A helical minibinder against a Serpula lacrymans gag domain-containing protein

The starting design was a 72-residue minibinder that laid its first helix along a largely helical patch of the target, a retrotransposon gag domain-containing protein from Serpula lacrymans var. lacrymans. Every structure and every effect on binding described here was computed, not measured.

Target sequence: MSNAAASKPTKFGQIVSFDGMPDQANRWILSAKAYFDINDTIYDLDKKKVFEALSHMEEGAALAWKETKLTEYTGLGKYPKWADFKTDFNGTFITANIKGRKEERGKKVEEANHPQQYN

Starting binder: VKKIDDKALDAMEFVILVFKYFLRRGSSKNKKKIKKLIRELEKALKAAKKGNEAAVDDFKDVMKELNKLLKQ

Predicted structure:
Amino acid sequence: MSNAAASKPTKFGQIVSFDGMPDQANRWILSAKAYFDINDTIYDLDKKKVFEALSHMEEGAALAWKETKLTEYTGLGKYPKWADFKTDFNGTFITANIKGRKEERGKKVEEANHPQQYN
Amino acid sequence: VKKIDDKALDAMEFVILVFKYFLRRGSSKNKKKIKKLIRELEKALKAAKKGNEAAVDDFKDVMKELNKLLKQ
């Protein structure tokens, strides 16, 4: 087995590769948050978190999204706060997937949303 | 004394990392030119860290040139 990209193998808590599959997106971004929280002495700047997360997006829709974002950042000459990066990620991969999936099941509301509006 | 904001220096450093990513990823006929411009960004960042305000403007000019090349 080869360790092609990193000097360390995948370990408990380490960020795994994300290829853009919507069903895995929420788990992936939460695992990235946990990794940064555990290693907070290393990841003490938002630029480190943003670049580390992007470095694990090397295939599929994740790669395309990564390159779109990197082009945006060099065009603006700045990088986002980690919280804004997460919001953008969630809007792209999580919120869109939830809407598409819910159409198949009929009219259900999001769990954390206005329970009184549920029929 | 020093007028160059640490956040501006951080952004310059991040931008260099991004252009290095595009250099390595590309099989572009512009690789030599892109590599030269990235070196100019690195020199400008060093000078900016020493308080040279003109180097920040130099960085922005080189960054615009790189963005134009990457759009071609």
């Amino acid at each position: 087995m080869s360790n092609a990209a990193a000097s360390k193998p995948t370990k408990f808590g380490q960020i795994v590769s994300f290829d853009g599959m919507p069903d895995q997106a929420n788990r992936w971004i939460l695992s990235a948050k946990a990794y940064f929280d555990i290693n907070d002495t290393i990841y003490d700047l938002d630029k480190k978190k943003v670049f580390e997360a992007l470095s694990h997006m090397e295939e599929g829709a994740a790669l395309a999204w990564k390159e779109t974002k990197l082009t945006e950042y060099t065009g603006l000459g700045k990088y986002p706060k980690w919280a804004d990066f997460k919001t953008d990620f969630n809007g792209t991969f999580i919120t869109a997937n939830i809407k598409g999936r819910k159409e198949e099941r009929g009219k259900k509301v999001e769990e954390a949303n206005h329970p009184q509006q549920y029929n | 004394v020093k007028k160059i904001d640490d956040k501006a220096l951080d952004a310059m450093e991040f931008v260099i990392l991004v252009f290095k990513y595009f250099l390595r990823r590309g099989s572009s006929k512009n690789k030599k030119k892109i590599k030269k411009l990235i070196r100019e960004l690195e020199k400008a960042l060093k000078a900016a860290k020493k308080g040279n305000e003109a180097a920040v403007d130099d960085f922005k000019d080189v960054m615009k040139e790189l963005n134009k090349l990457l759009k071609q």

On the binder's first helix, D10 and E13 formed salt bridges with target K47, while a run of nonpolar and aromatic residues from F14 to F22 covered the surface around target F51, L70 and T74. From the third helix, M63 rested on target G77 and N67 hydrogen-bonded to target T74. Each candidate was made from, and compared with, the best design so far, called the incumbent.

The first candidate carried V15W, at a first-helix valine that lay against target G77. Predicted binding was reduced, and the binder could not be placed with confidence. Tryptophan was probably too large for a position so close to the target's loop.

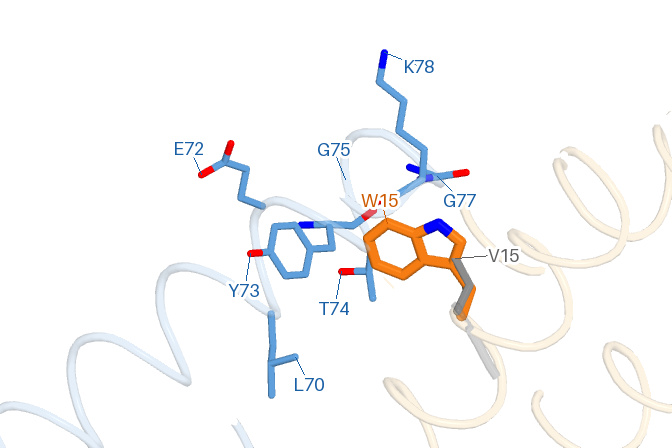
V15W, overlaid on the earlier pose near target T74 and G77, with the old side chain in gray, the new one in orange and target residues in blue. Throughout, dashed lines are the polar contacts of just the one model drawn; the discussion ignores those that don't recur across predictions.

F14Q replaced a first-helix phenylalanine nestled among target K47, V50, F51, Y73 and Y79. The result was a predicted loss, with no reliable model of the complex. A polar amide presumably made a poor substitute for a ring in this largely hydrophobic pocket.

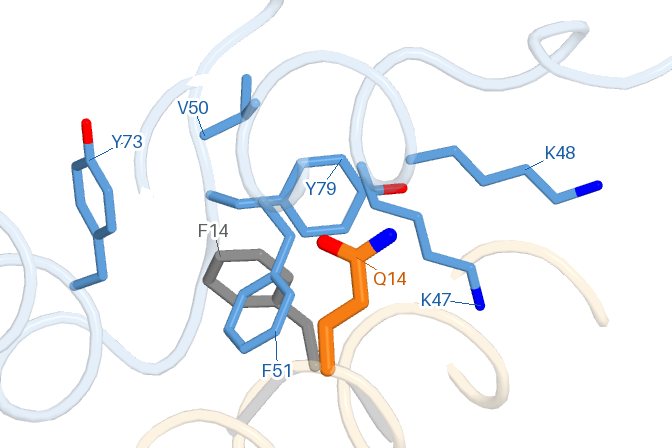
F14Q, overlaid on the earlier pose among target K47, V50, F51, Y73 and Y79.

F14P put proline in place of the same pocket-filling ring. It was expected to reduce affinity, and the binding mode became uncertain. Proline lacks both an aromatic surface and the backbone NH that a helix uses, and either lack could have mattered.

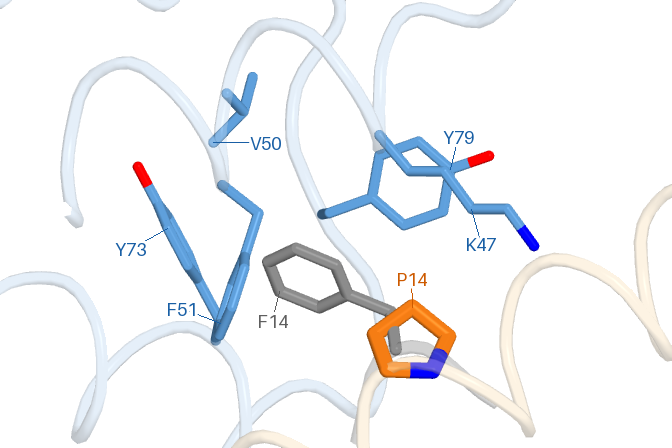
F14P, superimposed on the earlier pose with target V50, F51, Y73 and Y79.

On the third helix, M63Y changed the methionine resting on target G77. The mutation was predicted to destabilize the complex. No dependable contacts emerged, but a rigid ring may have fitted against the loop less easily than a flexible chain.

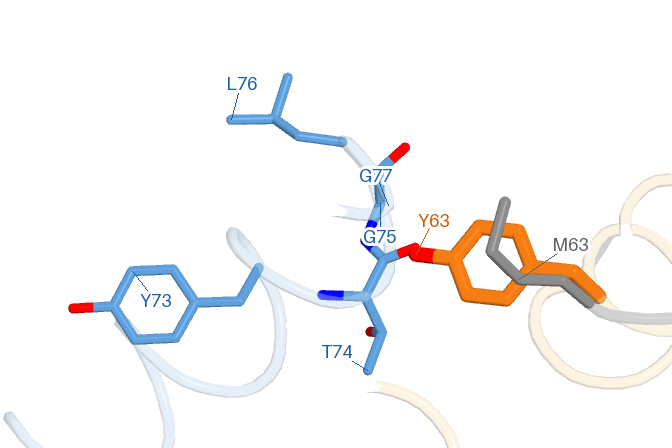
M63Y, overlaid on the earlier pose beside target T74, L76 and G77.

V15I added one carbon to the valine facing target G77. Predicted binding improved, and this candidate became the incumbent. Isoleucine kept the contact with G77 and also reached target T74, apparently filling a small space while preserving valine's branching next to the backbone.

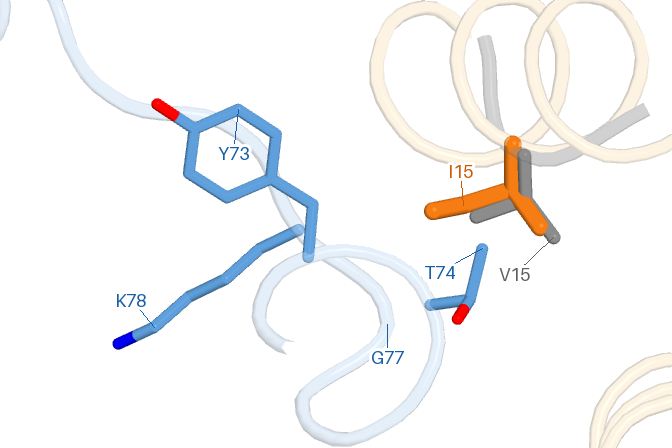
V15I beside target T74 and G77.

F14A cut the ring enclosed by target K47, V50, F51, Y73 and Y79 back to a methyl group. A large predicted loss followed. The binder had no well-defined placement, plausibly because alanine left the pocket empty.

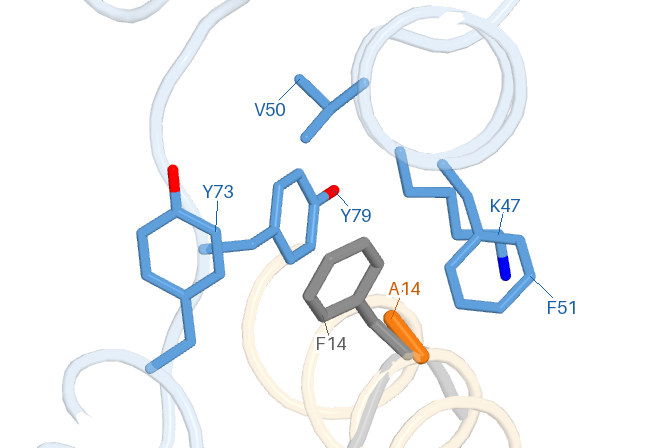
F14A, superimposed on the earlier pose among target V50, F51, Y73 and Y79.

I15L exchanged the isoleucine touching target T74 and G77 for its isomer. Predicted binding was greatly reduced, and no trustworthy arrangement was found. Since the two side chains are equal in size, shape was the likely cause: leucine branches one carbon farther from the backbone.

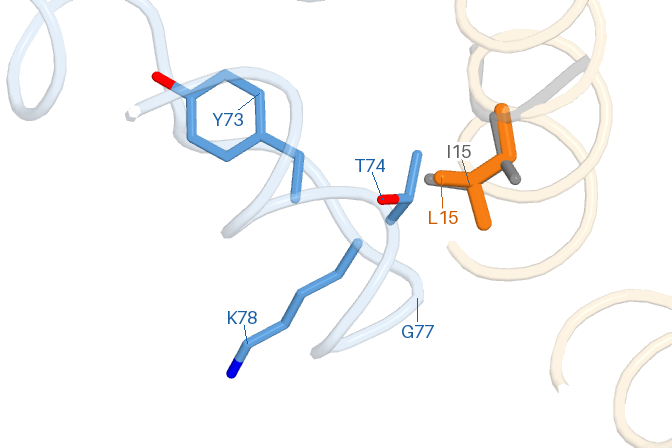
I15L, overlaid on the earlier pose near target T74 and G77.

R25E reversed the charge of a first-helix arginine that only grazed target L63 and E67. The change was expected to reduce affinity. The modelled complex was unreliable, although repulsion between the new glutamate and target E67 offered a reasonable explanation.

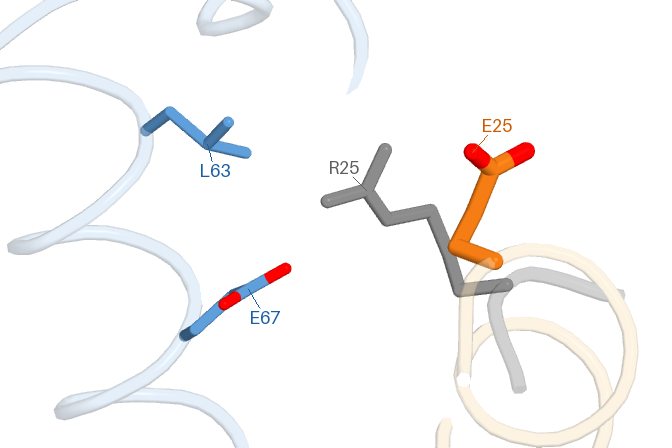
R25E near target L63 and E67.

A11D+K35A+L70R altered a residue on each of the three helices. A11 had leaned on target Y79, whereas binder K35 and L70 had made no consistent contact with the target. The combination gave a predicted gain, and all three mutations passed into the incumbent. D11 lay against target K78 and Y79 and hydrogen-bonded to the Y79 backbone, R70 hydrogen-bonded to target T71, and A35 still had no stable partner. The new polar contacts probably helped, but this candidate could not apportion the credit.

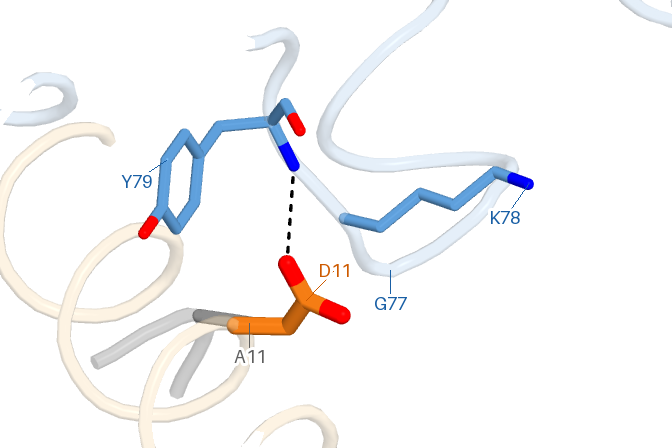
A11D beside target G77, K78 and Y79.

Y21F removed the hydroxyl from a first-helix tyrosine that, in the incumbent, hydrogen-bonded to target K66 and lay on target L70. Predicted binding fell. The phenylalanine touched both residues but could form no such bond, suggesting that the hydroxyl contributed something beyond the ring's packing.

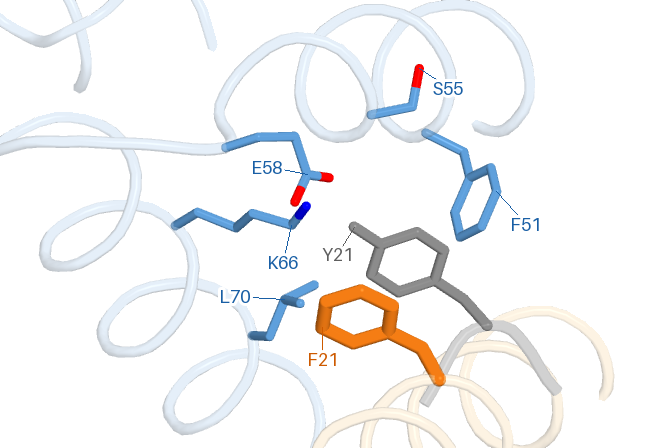
Y21F with target F51, K66 and L70.

D10V replaced the aspartate that paired with target K47 and touched target Y79. It was predicted to destabilize the complex severely, leaving the binder's position unresolved. A branched, nonpolar side chain may have been ill suited to a site beside the lysine's charged tip.

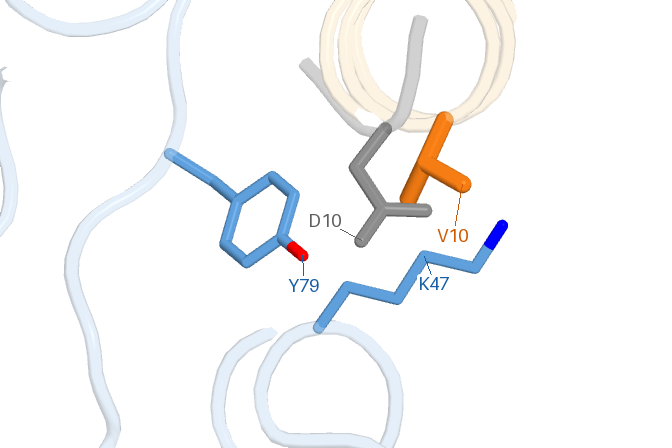
D10V near target K47 and Y79.

F14L placed an aliphatic residue where the ring had met target K47, V50, F51, Y73 and Y79. The predicted loss was large, and no convincing pose remained. Hydrophobicity alone seemed insufficient for this pocket, which probably needed the breadth and flatness of phenylalanine.

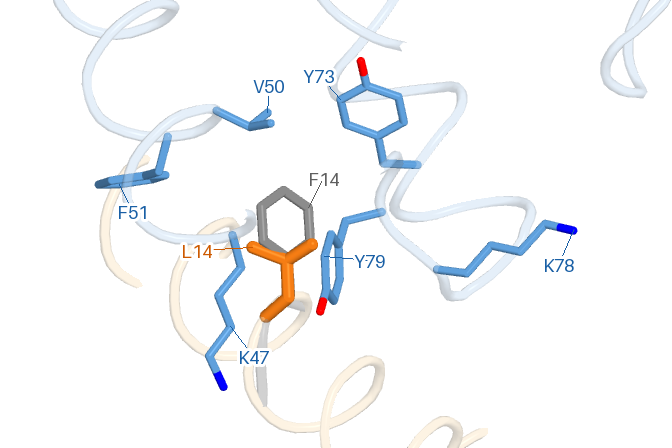
F14L, overlaid on the earlier pose among target V50, F51, Y73 and Y79.

D10N neutralized the aspartate that bridged to target K47 and lay against Y79. This mutation was expected to enhance affinity and was carried forward. Asparagine touched both residues and exchanged the salt bridge for a hydrogen bond to K47. A neutral amide may have cost less to withdraw from water, or eased repulsion from the binder's neighboring D11 and E13.

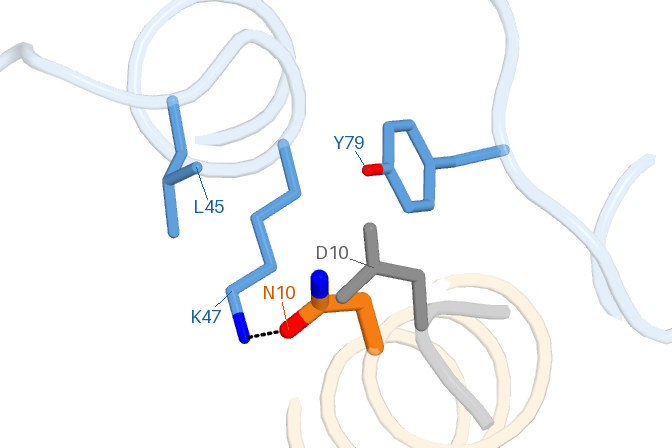
D10N with target L45, K47 and Y79.

R70S shortened the third-helix arginine that hydrogen-bonded to target T71. Predicted binding dropped sharply, and the complex could not be modelled with confidence. Serine was probably too short to span the gap. This supported a role for R70 in the incumbent, without establishing its share of the earlier combined gain.

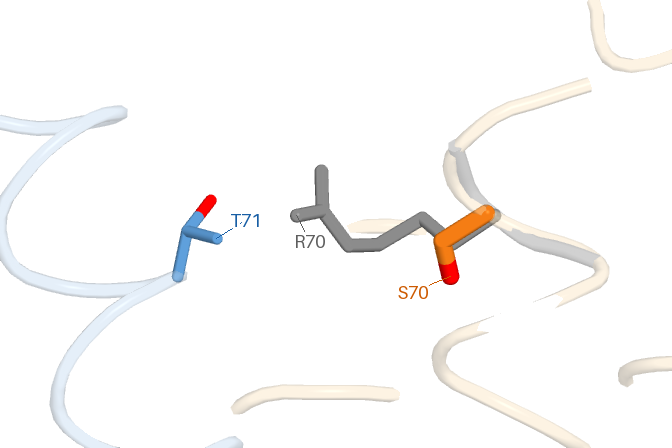
R70S, superimposed on the earlier pose near target T71.

N10G removed the side chain that hydrogen-bonded to target K47 and touched Y79. Predicted binding was essentially unchanged, so the incumbent kept N10. Glycine only brushed those residues, and the contacts did not explain why that cost so little. The result did suggest that valine had suffered from what it introduced more than from what it removed.

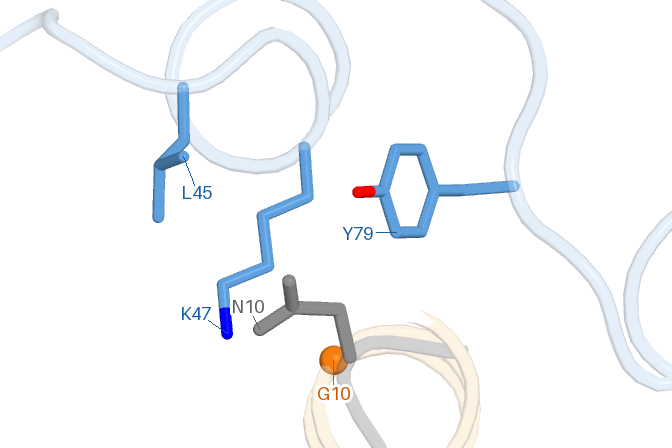
N10G with target L45, K47 and Y79.

D11N converted to an amide the aspartate that lay against target K78 and Y79 and bonded to the Y79 backbone. It was predicted to stabilize the complex, and the candidate became the incumbent. Asparagine retained the same contacts, while farther along the helix binder R25 gained a salt bridge with target E67. The local contacts thus left the gain unexplained, though easier burial of a neutral group or a small shift of the helix might have contributed.

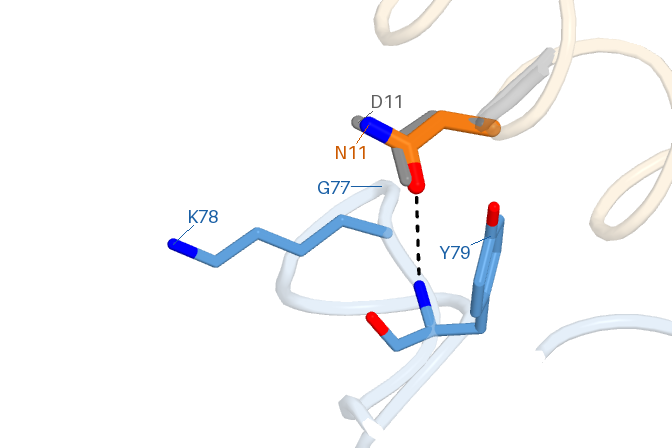
D11N beside target G77, K78 and Y79.

That candidate was the best overall, differing from the start by D10N+A11N+V15I+K35A+L70R. Its predicted binding was greatly improved over the starting design, and its interface was modelled with confidence.

Final binder: VKKIDDKALNNMEFIILVFKYFLRRGSSKNKKKIAKLIRELEKALKAAKKGNEAAVDDFKDVMKELNKLRKQ

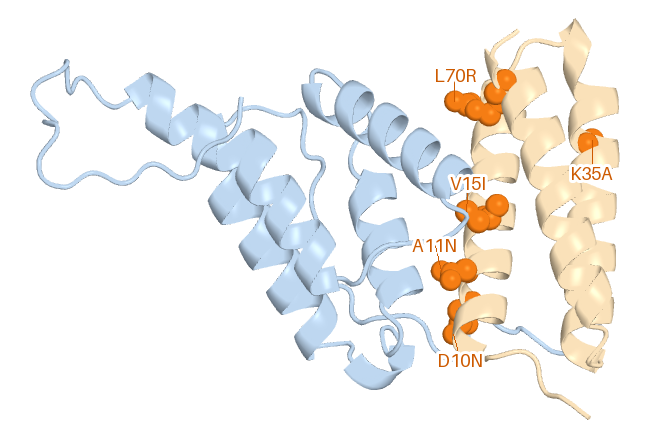
The final complex, with the target in pale blue, the binder in pale orange and the side chains that differ from the start as orange spheres.

Against this target, the predictions favored a helix anchored by phenylalanine at binder position 14, in the pocket formed by target K47, V50, F51, Y73 and Y79. Glutamine, proline, alanine and leucine there all brought predicted losses. Position 15, against target T74 and G77, was best served by a compact side chain branched next to the backbone, with isoleucine ahead of valine and both leucine and tryptophan disfavored. Binder L17, V18, F19 and F22 completed the nonpolar face, and E13 and N67 kept their polar contacts, although none of these was varied.

Around that core, the predictions preferred asparagine to aspartate at binder positions 10 and 11, with glycine tolerated at 10 and valine there to be avoided. They also favored tyrosine over phenylalanine at 21, near target K66 and E67, and arginine over an acid at 25, facing target E67. On the third helix, they called for flexible methionine over tyrosine at 63 and, at 70, a long hydrogen-bond donor such as arginine to reach target T71.